Biochemist: The target is YOP protein translocation protein K (YscK) from Phyllobacteriaceae.

Its sequence is: MKGQGESGQADRDDLRSFLEEPASYAAVEHLEPCFDHAISRQACERLLADRRLNERLSGLLAQHYELPGMPAGAEQDLDPADRSIVLSDSQNIGEIVLRAGAIYWANTIAGTVLGREAAALHAALGSELCAFAVANKDLAGPRQPVEPSETLRDRIMADGWRCLAAWCRAIDPAISARFRLKLSPSAPLGEAEMPFAEIGPAVVRRVASPSLR

The starting minibinder, 94 residues long, is: GRDDYEREIAFLRSVINKLADLLERAKKGGKGHFSKEDFKDLKKLILIGEIIFELIKLEFLNDSHKRIARALKRLFKSLEEELEEIIEEARRRR

Backbone model:
């Protein structure tokens, strides 16, 4: 059914690169502190673009951020959903966050079927995302106030980020420390409070899981 | 142009000065005075210097910047070799 052979090999090669080459994906804002902000962002961007320096820059990042090691081969035990999240680019991570927030809000979405509040949820998320959320409401968080509707999408996104933060805290530190380098330092991957600490990892994994047909 | 790297050249000089200071501390305090943290600092500064040198080299550096970077790499390598000899000699005297 699934093309595990070809997909599995490409994923293993990509995951090895993820662990060994943080300079290949690190946001420039993580490199600037490595030089005490003494060189320009433009210089840091040029450094990250230079493939010849990848190994040295990766070593500098690993030293500066004290990136934990992972034994060779241990990455092969990584859950397929986690691997998918880890290897996602920043745009796809944004999609994961939005979908995670929608699932967290699924009790609110399912319970709000008429009127202005239903229209606001539909405007904020769209029909497809609302349907996706309700289909996964077994992982939903508590009911949330819909109003004020002008902040609704932002609040849903914030809860999605809380789910991703909880996922980051639940996975191997070698992976999470590197994953944080993919994202802006301003990304809200802080503490995982309840209920996000409990349900957030499952929500994010659900979003990333290859499940449909 | 050349003005695009004034900041980076100044930083490289700062790195070189920090390396010189660490070398003086090692000489003044004796060969066994160099802490584990000092070694980590030294390794990081060399890595930084090499990276900044490669950036500047691609933009047609004048020879004095290249000489300084090469001289510091030689001096640091010499310090590492000297420290390794001291450690090895201490083992033999046990």

Where does it sit?

Structural biologist: Its first two helices cover a largely helical site, where target F35, I39, L47, L53, L57 and L60 form a hydrophobic patch bordered by polar and charged residues. All structures and binding effects here are computed predictions, not experimental findings.

Biochemist: Each step modifies the running best. What does L47F do?

Structural biologist: Binder L47, in helix 2, lies against target R56, G59 and L60. The variant ranks lower. Phenylalanine touches target L60 and Q63 instead, and binder Y5 and E8 lose hydrogen bonds, suggesting a shifted fit.

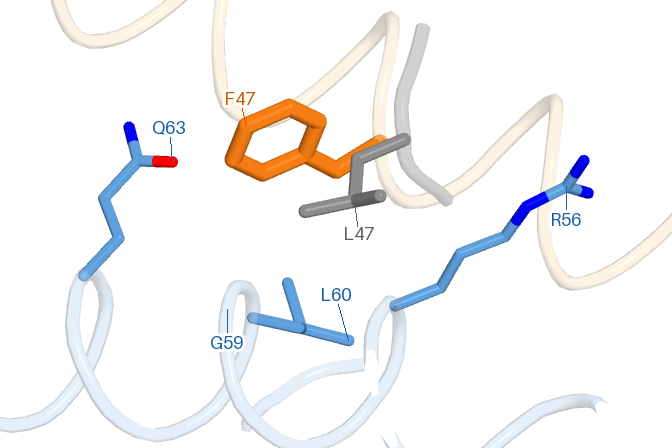
L47F beside target R56, G59, L60 and Q63, with the old side chain gray, the new one orange and target residues blue. These views use one predicted model apiece and draw its polar contacts as dashes; a bond that most other predictions lack is treated as absent in the text.

Biochemist: And L47I with E50L?

Structural biologist: Binder L47 starts with those same contacts, while nearby E50 grazes target R56. Predicted affinity decreases. L50 rests against target R56, but I47 only skims the surface. Its branching may fit poorly, though either replacement could be responsible.

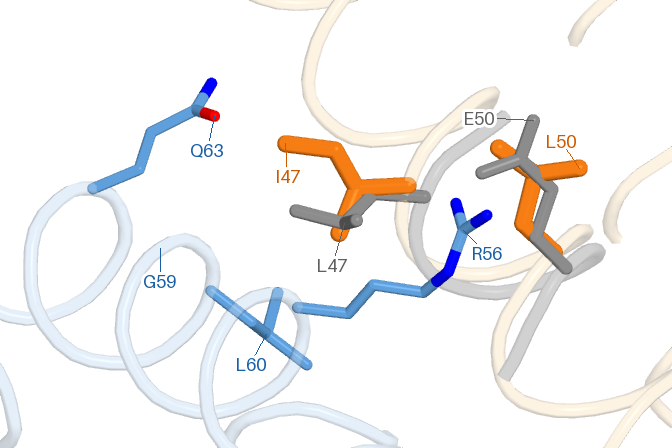
L47I and E50L near target R56, G59, L60 and Q63.

Biochemist: What about F11I with K44I?

Structural biologist: F11, in helix 1, contacts target F35, A38 and I39. K44, in helix 2, lies along target L60 and Q63 and hydrogen-bonds to H64. This pair ranks far lower, and the binder cannot be placed reliably. Losing the ring, the hydrogen bond or both may remove an anchor.

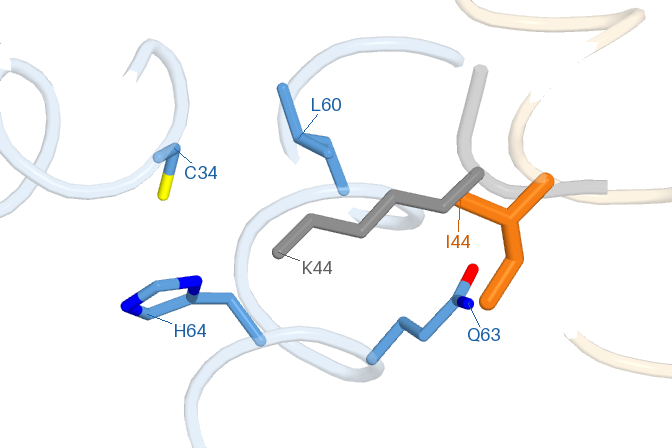
K44I, overlaid on the earlier design's pose, near target L60, Q63 and H64.

Biochemist: How does E8L fare?

Structural biologist: E8, in helix 1, touches target I39 and A43 and hydrogen-bonds to S40. Predicted affinity increases, making this the running best. Leucine keeps only the contact with target I39, which may prefer a nonpolar neighbor. Elsewhere, binder E50 gains a salt bridge to target R56 and binder L55 reaches target I39, perhaps outweighing hydrogen bonds lost from helix 1.

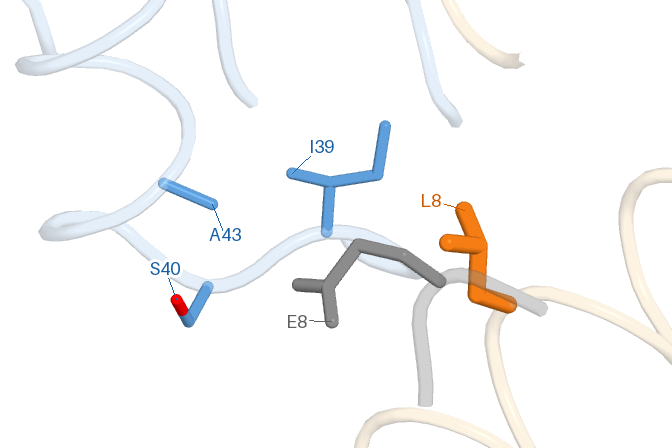
E8L with target I39, S40 and A43.

Biochemist: What happens with F11M and I48Y?

Structural biologist: F11 now touches target F35, D36 and A38, while I48, in helix 2, sits against target F35 and L60. The design ranks far lower, with no dependable bound arrangement. Methionine lacks the flat ring and tyrosine may crowd the patch, but their effects cannot be separated.

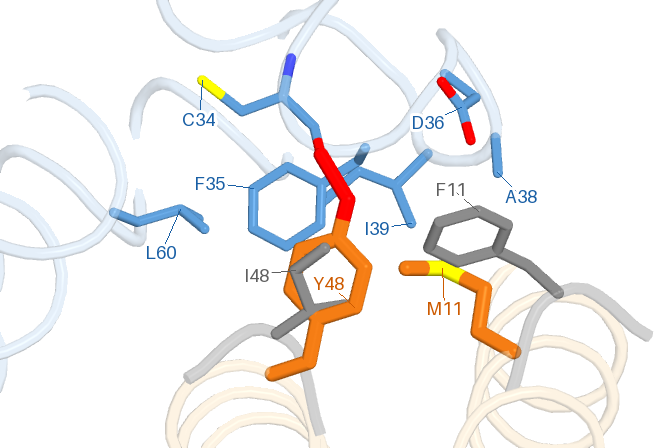
F11M and I48Y around target F35, D36, A38 and L60.

Biochemist: And F11Y with K40R?

Structural biologist: F11 has those same partners, and K40, in helix 2, just brushes target Q63. The pair is predicted to boost binding and is carried forward. Y11 preserves the ring's packing and adds hydrogen bonds to target D36 and the F35 backbone. R40 forms a salt bridge with target E66. Either addition could explain the gain.

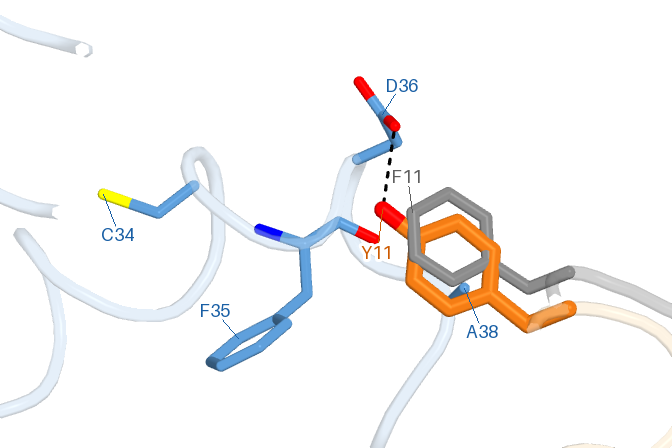
F11Y with target C34, F35, D36 and A38.

Biochemist: What does R2K do?

Structural biologist: R2 lies in a binder loop without a lasting target contact. The ranking is about the same. Lysine finds no partner either, and R2 stays.

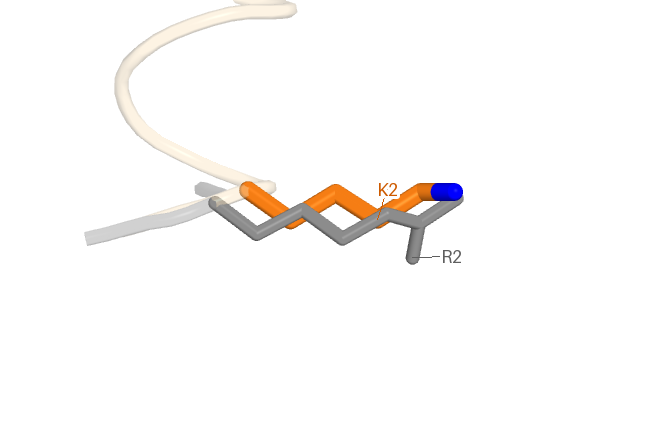
R2K, with no target residue close enough to draw.

Biochemist: And R92K?

Structural biologist: R92, in helix 3, has no regular partner on the target. Predicted affinity is essentially unchanged, probably because lysine keeps the charge and also stays off the interface. It is not kept.

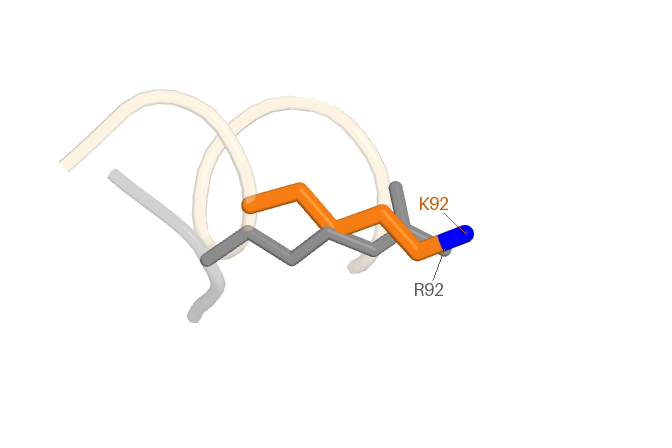
R92K, with no target residue nearby.

Biochemist: How about D4E?

Structural biologist: D4, in the binder's opening loop, makes no persistent target contact. The variant ranks about level and is set aside. The longer glutamate reaches target R46 to form a salt bridge, which may be too exposed to water to add much.

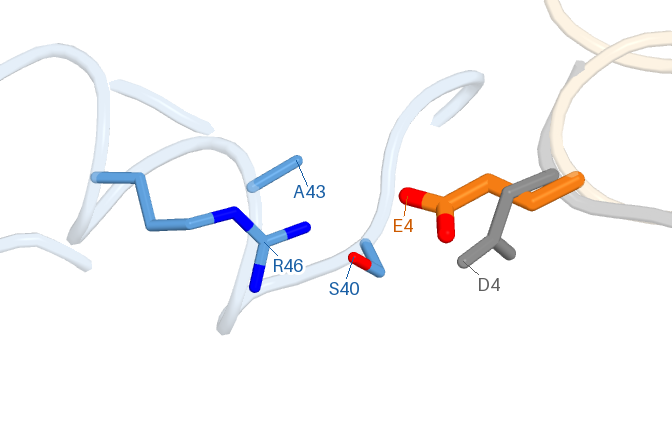
D4E near target S40, A43 and R46.

Biochemist: What comes of I48Y with L55M?

Structural biologist: I48 contacts target F35 and L60, and L55, farther along helix 2, contacts target I39, A43 and L47. Predicted affinity decreases sharply, and no reliable placement emerges. Both steps containing I48Y behave this way, suggesting that the ring is too bulky, although it never appears alone.

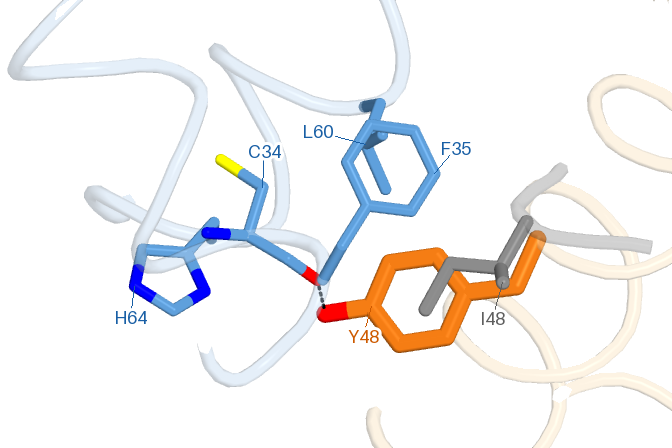
I48Y with target C34, F35, L60 and H64.

Biochemist: And L47F with I48A?

Structural biologist: Together, binder L47 and I48 cover target F35, R56, G59 and L60. The pair is predicted to diminish binding greatly. F47 keeps leucine's partners and adds target Q63, but A48 loses target L60, and binder Y11 loses its hydrogen bonds. Alanine may underfill the interface despite contacts gained elsewhere, though L47F already ranks lower alone in the starting design.

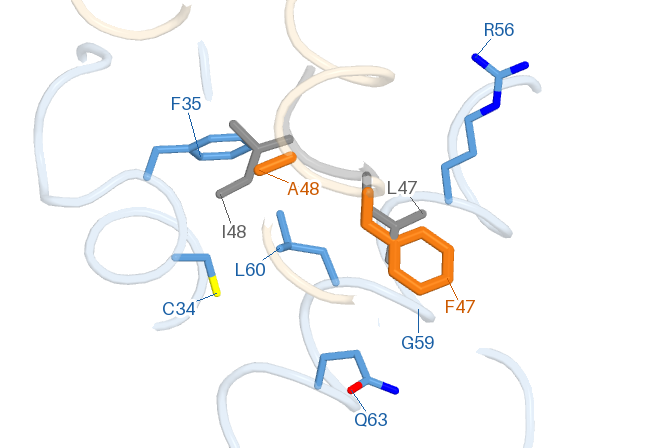
L47F and I48A near target F35, R56, L60 and Q63.

Biochemist: What about L47N with I52L?

Structural biologist: Binder L47 rests on target R56, G59 and L60, while I52, also in helix 2, hardly reaches target I39. Predicted affinity holds about steady, so neither replacement is kept. N47 hydrogen-bonds to the backbone of target R56 and L52 meets target F35, possibly offsetting the lost packing.

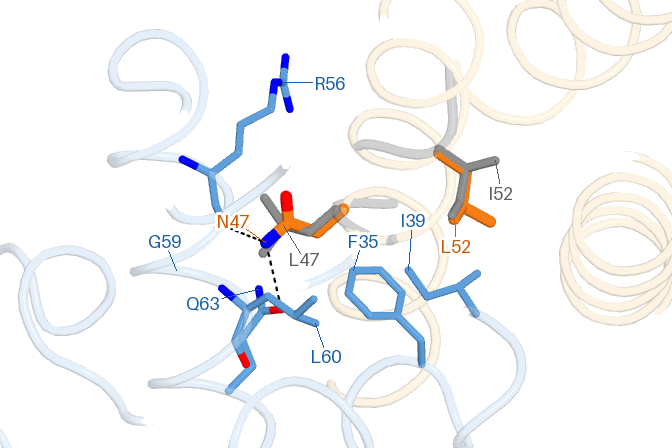
L47N and I52L near target F35, I39, R56 and L60.

Biochemist: And L47Y with I48Q?

Structural biologist: Again the leucine touches target R56, G59 and L60, and the isoleucine target F35 and L60. This design ranks higher and becomes the running best. Y47 retains leucine's partners and adds target Q63. Q48 retains isoleucine's and hydrogen-bonds to the backbone of target C34. Glutamine plausibly fills the space while satisfying a backbone group, but neither replacement can be credited alone.

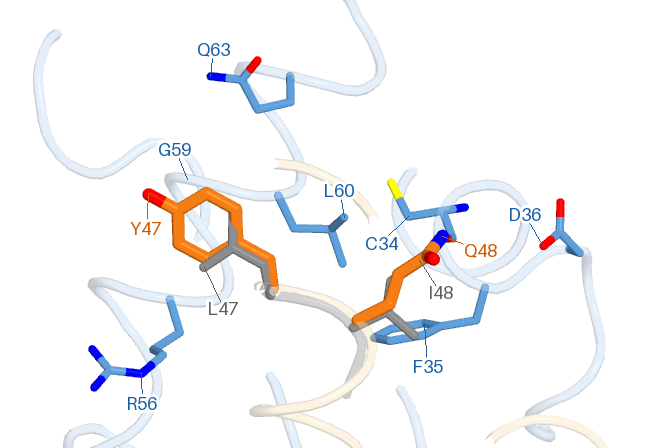
L47Y and I48Q with target C34, F35, R56, L60 and Q63.

Biochemist: What do S14K and E37K do?

Structural biologist: Neither S14 in helix 1 nor E37 in helix 2 consistently touches the target. The ranking scarcely moves, and both are left as they were. The lysines also lack partners, so the added positive charge seems to matter little here.

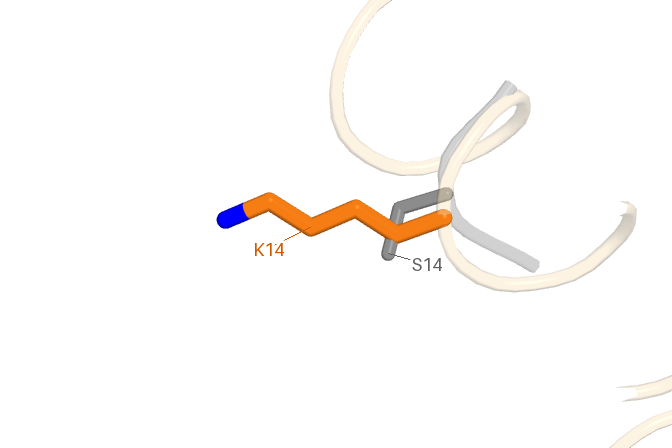
S14K, with no target residue within drawing range.

Biochemist: And F39I?

Structural biologist: Binder F39, in helix 2, has no sustained target contact. Predicted binding stays much the same, presumably because isoleucine makes none either. The running best is unchanged.

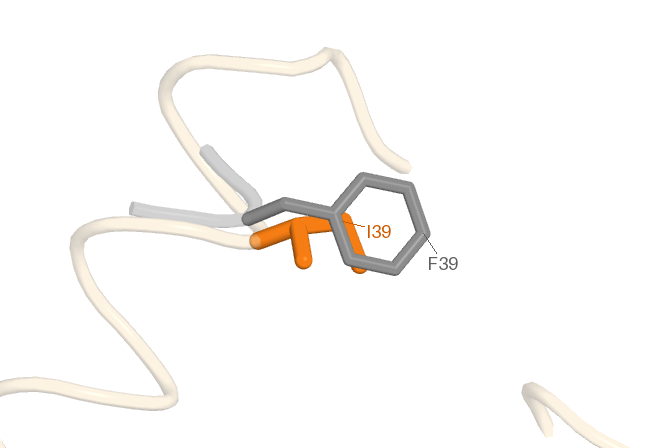
F39I, with no target residue near enough to show.

Biochemist: What about R40E with E59K?

Structural biologist: On helix 2, R40 touches target Q63 and forms a salt bridge with target E66, while E59 pairs with target R46. The variant ranks far lower. Both bridges vanish, as does one between binder E54 and target R52. Each reversal brings like charges together, so repulsion is a likely cause, though their separate costs are unknown.

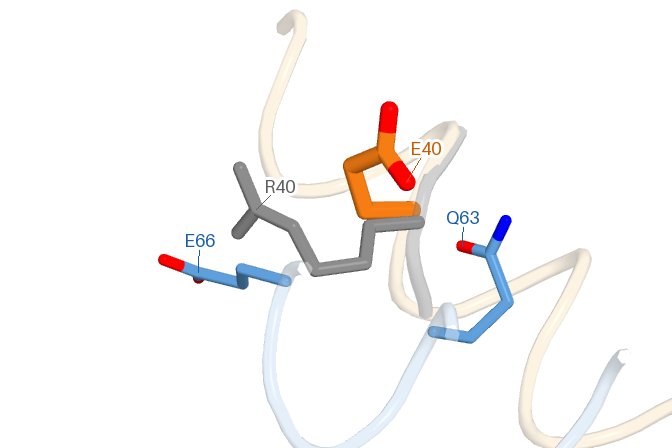
R40E near target Q63 and E66.

Biochemist: Which design ranks highest overall?

Structural biologist: The one carrying E8L, F11Y, K40R, L47Y and I48Q. It ranks far higher than the start, and its interface is predicted with confidence.

Its sequence is: GRDDYERLIAYLRSVINKLADLLERAKKGGKGHFSKEDFRDLKKLIYQGEIIFELIKLEFLNDSHKRIARALKRLFKSLEEELEEIIEEARRRR

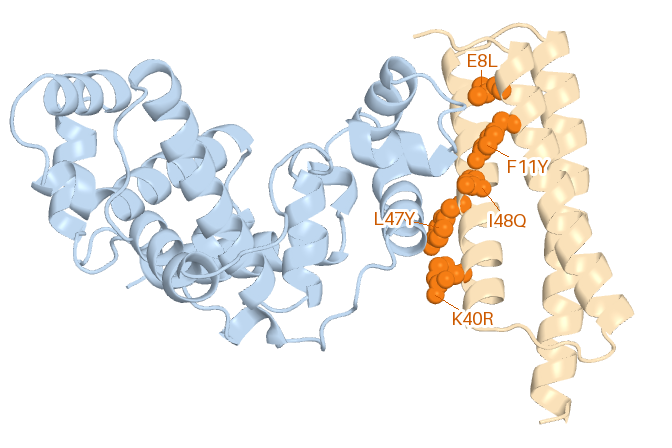
The final complex, with the target pale blue, the binder pale orange and side chains that differ from the start as orange spheres.

Biochemist: So what does this target want from a binder?

Structural biologist: The predictions favor a hydrophobic center, with binder L8, I51, I52 and L55 covering the patch around target F35, I39, L47 and L60. Of those, only leucine at 8 is supported by a single replacement. Alongside, they favor side chains that combine packing with a polar tip: tyrosine at 11 reaching target D36, and tyrosine at 47 together with glutamine at 48, which reaches the target C34 backbone.

At the rim, they favor complementary charges, with binder R40, E50, E54 and E59 facing target E66, R56, R52 and R46 respectively, plus a hydrogen bond from binder K44 to target H64.

They disfavor L47F and, on evidence from paired replacements, losing the ring at binder position 11, isoleucine at 44, tyrosine or alanine at 48, and reversed charges at 40 and 59. Replacements away from the interface, or an extra salt bridge from position 4, bring no clear predicted gain.